Researcher: The target is a DUF302 domain-containing protein from Nitratidesulfovibrio, with this sequence: MMEARSDEVVCVTCEGTVPEVWERLLGTLDGMNVPVFCTMDHAANAEKAGLRMPATRVVTFGNPAVGTLLMLEAPGIALDLPLRMLVREAEGVTVLSYERPEALAVRHGIDPAFAPVEKVSTFMAGLAESARTGR

The binder is a 114-residue nanobody, which starts as: QVQLQESGGGLVQAGGSLRLSCAASGSTSSILIMGWYRQAPGKQREFVAISYGGEEFYAGSVKGRFTISRDNAKNTVYLQMNSLEPEDTAVYYCNVKTEYGRYWGQGTQVTVSA

Structure prediction before any mutation:
Amino acid sequence: MMEARSDEVVCVTCEGTVPEVWERLLGTLDGMNVPVFCTMDHAANAEKAGLRMPATRVVTFGNPAVGTLLMLEAPGIALDLPLRMLVREAEGVTVLSYERPEALAVRHGIDPAFAPVEKVSTFMAGLAESARTGR
Amino acid sequence: QVQLQESGGGLVQAGGSLRLSCAASGSTSSILIMGWYRQAPGKQREFVAISYGGEEFYAGSVKGRFTISRDNAKNTVYLQMNSLEPEDTAVYYCNVKTEYGRYWGQGTQVTVSA
Repeated sequence: MMEARSDEVVCVTCEGTVPEVWERLLGTLDGMNVPVFCTMDHAANAEKAGLRMPATRVVTFGNPAVGTLLMLEAPGIALDLPLRMLVREAEGVTVLSYERPEALAVRHGIDPAFAPVEKVSTFMAGLAESARTGR
Repeated sequence: QVQLQESGGGLVQAGGSLRLSCAASGSTSSILIMGWYRQAPGKQREFVAISYGGEEFYAGSVKGRFTISRDNAKNTVYLQMNSLEPEDTAVYYCNVKTEYGRYWGQGTQVTVSA
């Protein structure tokens, strides 16, 4: 069962199609010199298996300096890093989603006010806003 | 492998200042992060400040009032606490993170009276 929970996951409705939002997201990451580690096109992979699904793309990315501070605070958080964003089609609308950094931190016993968590939270919100509108 | 000795706590009126010190001894060449955390009665321990790689990071509640500094030659970290408020009352813990693990001091009480 997949549910969007406001205390764990941010979901925002975006202007444009999945490819348009995706291009803005990747362009923003590139312009900010943020390393991208992996991208996944789930619909393309489904097609290779002879199946169909709505457009669904994931990008993983991270700042090594910030990631290191998080892992030194709680080594087990490495299981859930690097950060990622999901861009998918939902009934004709493009939705961007990401896990709240504060929720991730609490899951690993990190004070959500730990400054690297706050930096990541601000960064993720700004990135989502940049990708959302095309402006 | 790392022993921590804290000092500098005490009682102070609101608006006052205190300076905490924490000296590390033992296997100090492996130290990566030195910092301060605090715990008020009945609450979880919370982040205050850390020093890593020549950079300083602060909890929002203390930013602008507290300053962390580090003397690497003495393996000592300091916390200068200015403009203290009653909400700053807590036991303050020195924390050191090394390549091998985390180490905590015994804590020093800071009490800020109205």

Where on the target does it sit?

Modeller: The site combines helical residues, chiefly Leu69, Leu72, Glu73, Ala115, Pro116 and Lys119, with the loop residues Asp111, Ala113 and Phe114. Numbering is sequential along each chain, with no antibody scheme. Every structure here, like every gain, loss or tie, is computed rather than measured.

Researcher: Each step alters the reference, meaning the best design so far. The binder's Glu55, in CDR2, has no lasting contact with the target. Does binding rise after Glu55Met?

Modeller: No, it is predicted to fall. The variant has no reliable placement on the target, and the contacts don't explain why. The starting design remains the reference.

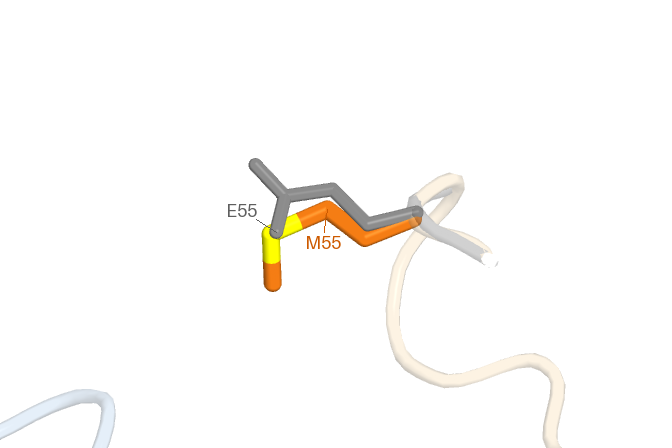
Glu55Met is overlaid on the earlier pose, old side chain gray and new orange, with no target residue (blue in other close-ups) near enough to draw. Only one of the repeated predictions is pictured each time, with dashes for its possible hydrogen bonds; the text follows the consensus of the predictions, so the two can differ.

Researcher: Ile33, in CDR1, rests against the target's Leu72. Is the Ile33Arg variant going to bind worse?

Modeller: Yes, worse in the prediction, and no convincing pose emerges. A long, charged side chain probably makes a poor partner for leucine, so Ile33 stays.

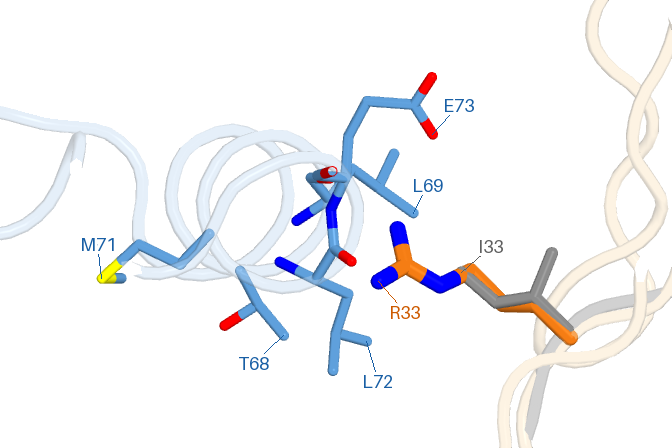
Ile33Arg is overlaid on the earlier pose beside target Thr68, Leu69, Met71, Leu72 and Glu73.

Researcher: Lys97, in CDR3, lies against target Leu72 and Glu73, forming a salt bridge with the latter. What would you expect Lys97Arg to do to binding?

Modeller: Probably weaken it, leaving the pose uncertain. Arginine preserves the charge, so its broader tip may be what fits poorly beside Leu72. The substitution is dropped.

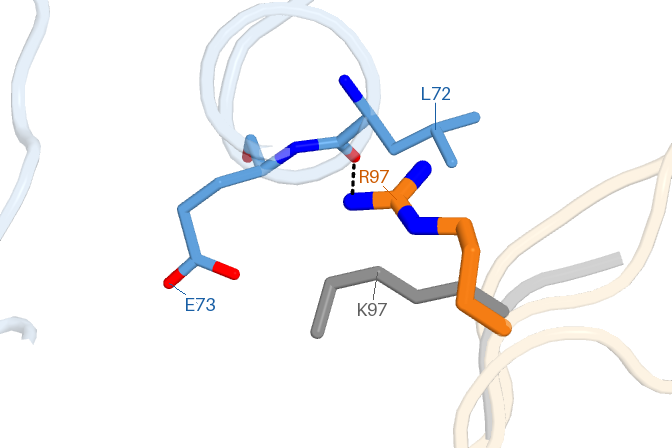
Lys97Arg is shown with target Leu72 and Glu73.

Researcher: Tyr52, in CDR2, leans on target Leu69. Is Tyr52Trp expected to keep, gain or lose binding?

Modeller: It is expected to lose binding, with no dependable pose. The larger double ring may not fit the space that tyrosine occupies, and the reference stands.

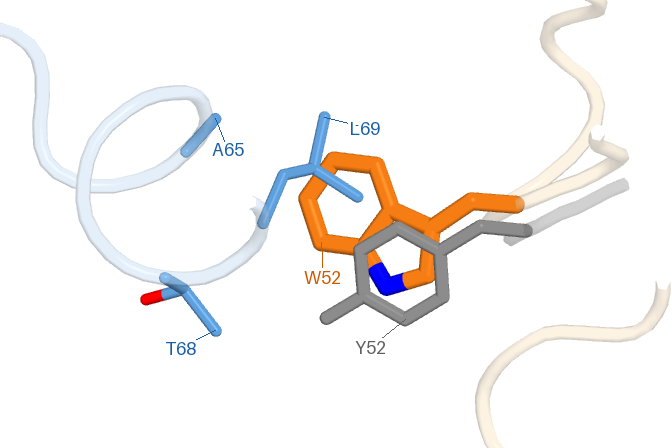
Tyr52Trp is shown with target Ala65, Thr68 and Leu69.

Researcher: Briefly, at that same contact with Leu69: Tyr52Phe and binding?

Modeller: It impairs predicted binding, and the placement is again unclear. Phenylalanine lacks only the hydroxyl, which suggests that this group matters, although no hydrogen bond from it to the target is evident. Tyr52 stays.

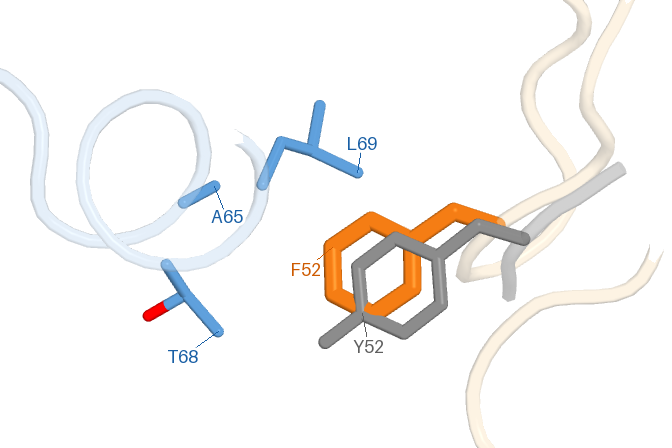
Tyr52Phe is shown with target Ala65, Thr68 and Leu69.

Researcher: Leu32, in CDR1, touches target Leu72. Does binding rise after Leu32Ile?

Modeller: No, computed binding stays about flat. Isoleucine also meets Leu72, so either branching pattern seems to supply the hydrophobic contact. With no clear gain, the reference keeps leucine.

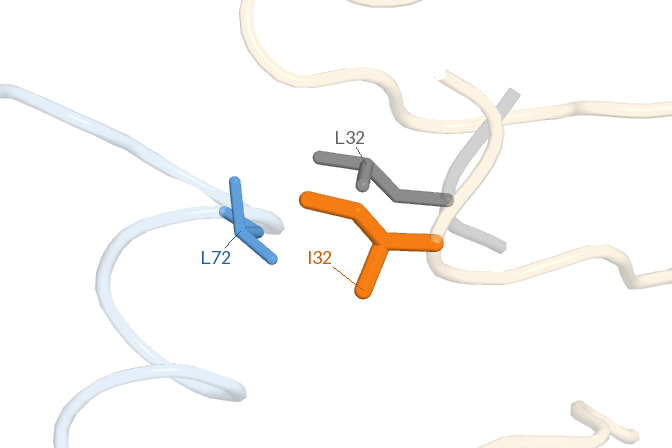
Leu32Ile is shown with target Leu72.

Researcher: Ile50, in CDR2, sits against target Phe114. Is the Ile50Val variant going to bind worse?

Modeller: Yes, it is predicted to, and it finds no settled pose. Valine is a carbon shorter and may fail to fill the space beside the aromatic ring. Ile50 is retained.

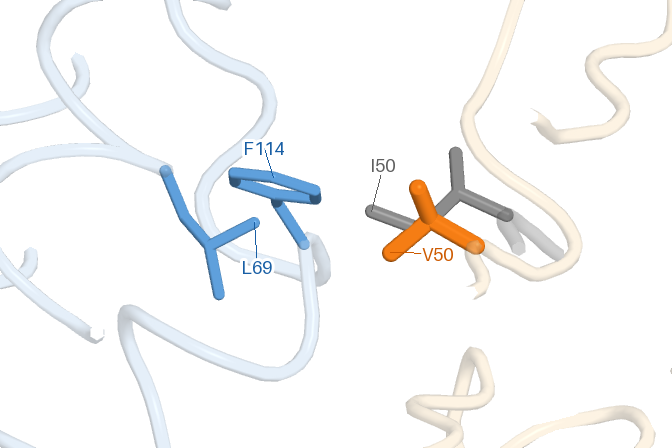
Ile50Val is shown with target Leu69 and Phe114.

Researcher: Back to the binder's Leu32, against target Leu72. What would you expect from Leu32Arg, if anything?

Modeller: Weaker predicted binding, with no trustworthy pose, so leucine stays. Since isoleucine is tolerated here, the position seems to need a moderately sized nonpolar side chain more than one exact shape.

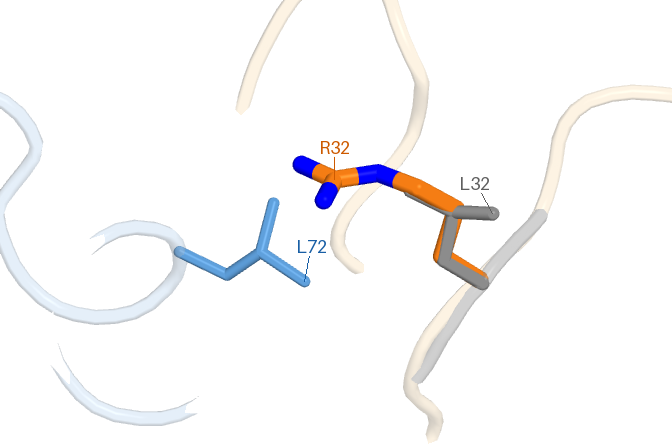
Leu32Arg is overlaid on the earlier pose beside target Leu72.

Researcher: Arg102, in CDR3, makes a hydrogen bond to the backbone of target Glu73. Should Arg102His keep, gain or lose binding?

Modeller: It is expected to lose binding, and its contacts can't be assigned with confidence. Histidine is shorter and mostly neutral, so it may neither reach that backbone nor complement the acidic side chain. Arg102 remains.

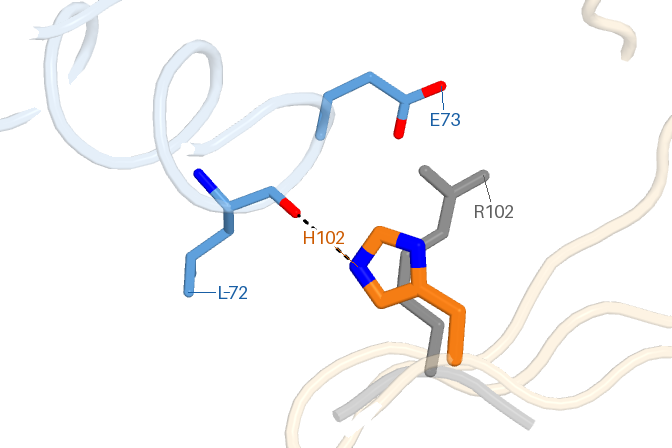
Arg102His is shown with target Leu72 and Glu73.

Researcher: Phe57, in CDR2, contacts target Leu69 and Ala115. Briefly: Phe57Trp and binding?

Modeller: It improves predicted binding. Tryptophan keeps those contacts and also reaches target Pro116 and Lys119. Its broader ring probably covers more nonpolar surface, which both proline's ring and lysine's carbon chain can offer. The Trp57 design becomes the reference.

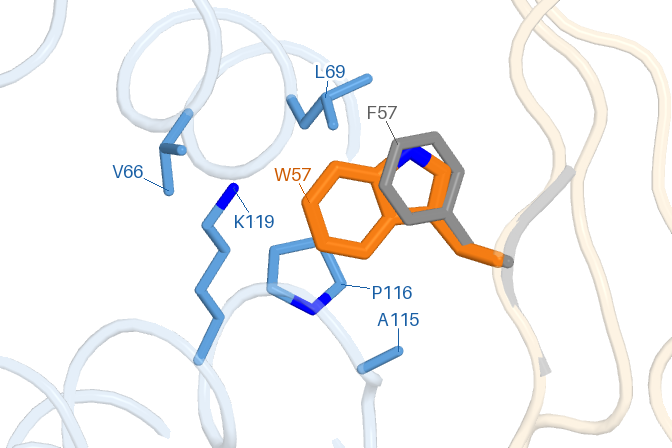
Phe57Trp is shown with target Val66, Leu69, Ala115, Pro116 and Lys119.

Researcher: With Trp57 in place, the binder's Glu55 still has no steady partner on the target. Does binding rise after Glu55Met now?

Modeller: No, predicted binding falls sharply, and the pose is unresolved. Methionine thus does poorly in both backgrounds. An exposed position may prefer a charged residue, but direct contacts offer no explanation. Glu55 stays.

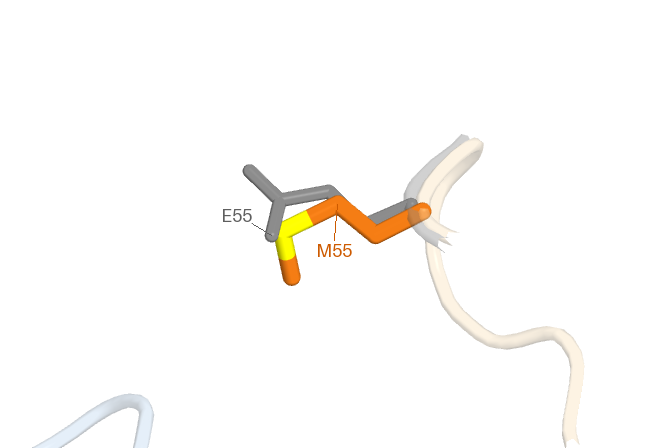
Glu55Met is shown with no target residue near enough to draw.

Researcher: Return to the binder's Ile50, against target Phe114. Is Ile50Trp going to bind worse?

Modeller: Yes, far worse by prediction, with no credible placement. Tryptophan probably crowds the interface. As the smaller valine also loses ground, the space seems closely matched to isoleucine, which is kept.

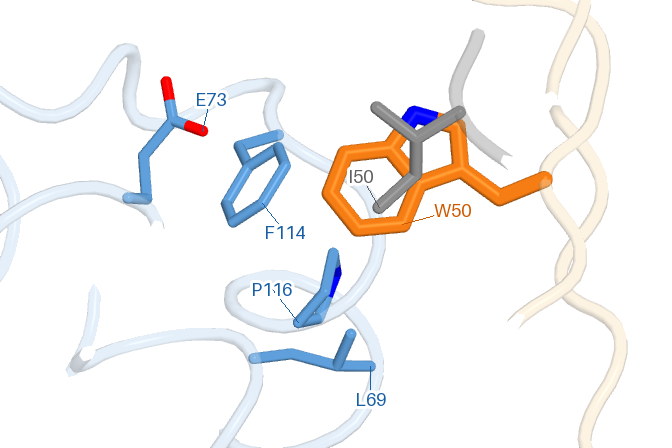
Ile50Trp is shown with target Leu69, Glu73, Phe114 and Pro116.

Researcher: Ala59, in CDR2, only grazes target Ala113. What would you expect Ala59Thr to do to binding?

Modeller: Probably weaken it. In the model, threonine still just brushes Ala113, while the binder's framework residue Phe47 loses its packing against target Asp111. The branched side chain may shift that neighbouring part of the interface. Ala59 remains.

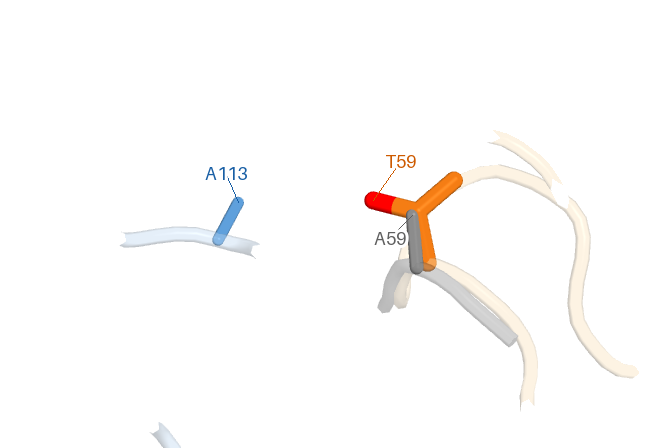
Ala59Thr is shown with target Ala113.

Researcher: The binder's Lys97 still meets target Leu72 and pairs with Glu73. Is Lys97His expected to keep, gain or lose binding?

Modeller: It is expected to lose binding. Histidine touches Leu72 and hydrogen-bonds to its backbone, but gives up the contact with Glu73, which forms a salt bridge with the binder's Arg102 instead. A polar ring may suit Leu72 less well than lysine's flexible carbon chain. The reference is unchanged.

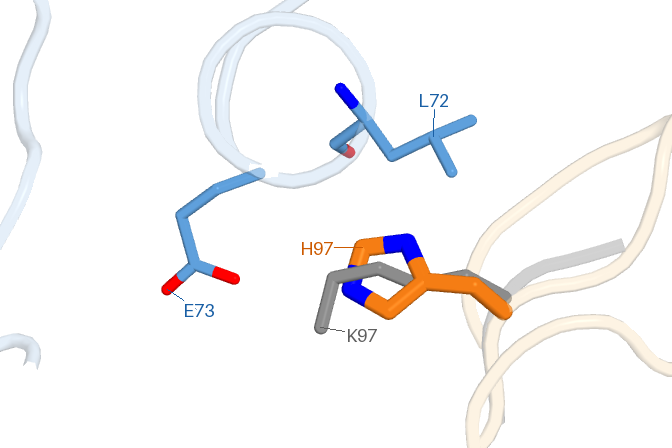
Lys97His is shown with target Leu72 and Glu73.

Researcher: Take that same lysine, with its Leu72 contact and Glu73 salt bridge. Briefly: Lys97Ile and binding?

Modeller: It improves computed binding. Isoleucine rests against Leu72, and Arg102 again takes over the salt bridge, while the binder's framework Tyr37 stops packing against Glu73. The histidine variant has that new bridge too, so the bridge alone can't explain the gain. More likely, a compact aliphatic side chain suits Leu72 better than lysine, arginine or histidine does. Ile97 joins Trp57 in the reference.

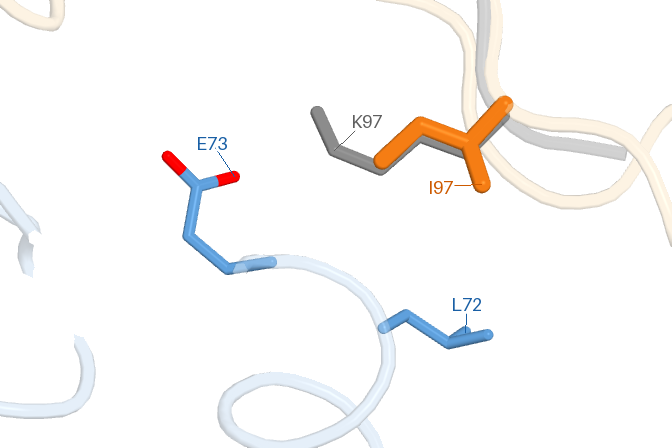
Lys97Ile is shown with target Leu72 and Glu73.

Researcher: In this reference, the binder's Tyr52 touches both Leu69 and Leu72 of the target. Does binding rise after Tyr52Arg?

Modeller: No, it is predicted to fall steeply, with no well-defined pose. A charge is probably unwelcome beside those leucines. Given that phenylalanine and tryptophan also fall short, tyrosine's size and polar tip both seem to matter, and it stays.

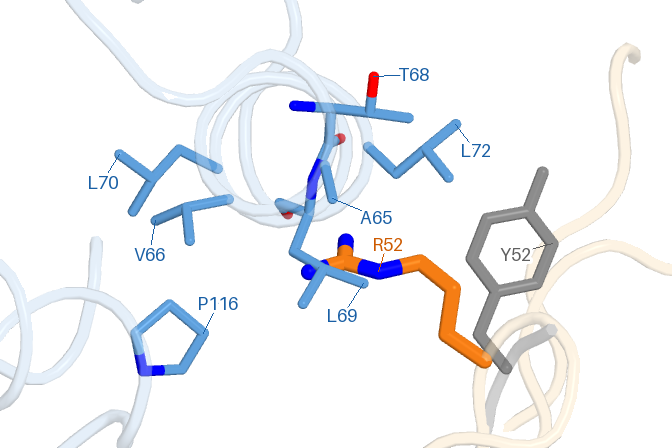
Tyr52Arg is overlaid on the earlier pose among target residues including Val66, Leu69, Leu72 and Pro116.

Researcher: Tyr58, in CDR2, makes only glancing contact with target Ala115. Is the Tyr58Leu variant going to bind worse?

Modeller: No, it is predicted to bind better. Leucine's contact with Ala115 is also marginal, so the contacts don't account for the gain. An indirect effect on neighbouring Trp57 is possible but speculative. Leu58 is carried into the reference.

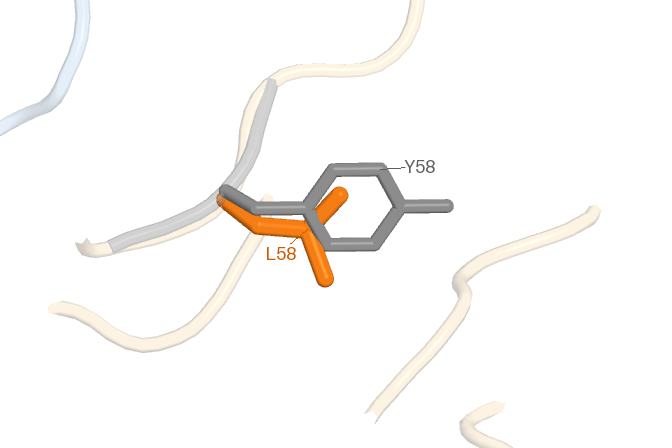
Tyr58Leu is shown with no target residue near enough to draw.

Researcher: Which design is best overall?

Modeller: The one combining Phe57Trp, Tyr58Leu and Lys97Ile: QVQLQESGGGLVQAGGSLRLSCAASGSTSSILIMGWYRQAPGKQREFVAISYGGEEWLAGSVKGRFTISRDNAKNTVYLQMNSLEPEDTAVYYCNVITEYGRYWGQGTQVTVSA

Its predicted binding is far better than that of the starting design, although confidence in the modelled interface is only moderate.

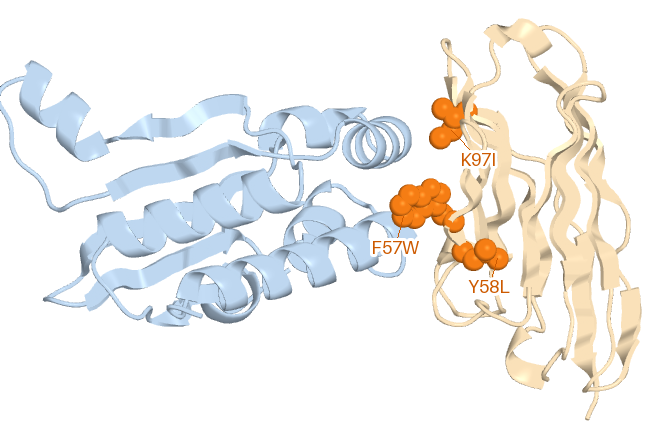
The whole final complex is shown with the target pale blue, the binder pale orange and the side chains changed by Phe57Trp, Tyr58Leu and Lys97Ile as orange spheres.

Researcher: What does this target want from a binder?

Modeller: The predictions favor closely fitted nonpolar contacts. Around target Leu72, that means aliphatic side chains on the binder: leucine or isoleucine at position 32, and isoleucine at 33 and 97. In CDR2 they favor Tyr52 across target Leu69 and Leu72, Ile50 against Phe114, and the broad ring of Trp57 over Leu69, Ala115, Pro116 and Lys119.

Polar contacts complete the modelled interface. Target Glu73 takes a hydrogen bond from the binder's Tyr37, plus a backbone hydrogen bond and a salt bridge from the long, positive Arg102. The binder's Phe47 makes a backbone hydrogen bond with target Asp111 and lies against it, Phe114 and Ala115. No substitution tests Tyr37 or Phe47, so their importance is inferred from contacts alone. At the binder's margins, the predictions favor Glu55, Leu58 and the small Ala59, for less certain reasons.

They disfavor arginine facing the target's leucines, at binder positions 32, 33, 52 and 97, as well as histidine at 97 or 102, shrinking or enlarging Ile50, and exchanging Tyr52 for phenylalanine or tryptophan. Extra bulk is favored at position 57, where there is more target surface within reach.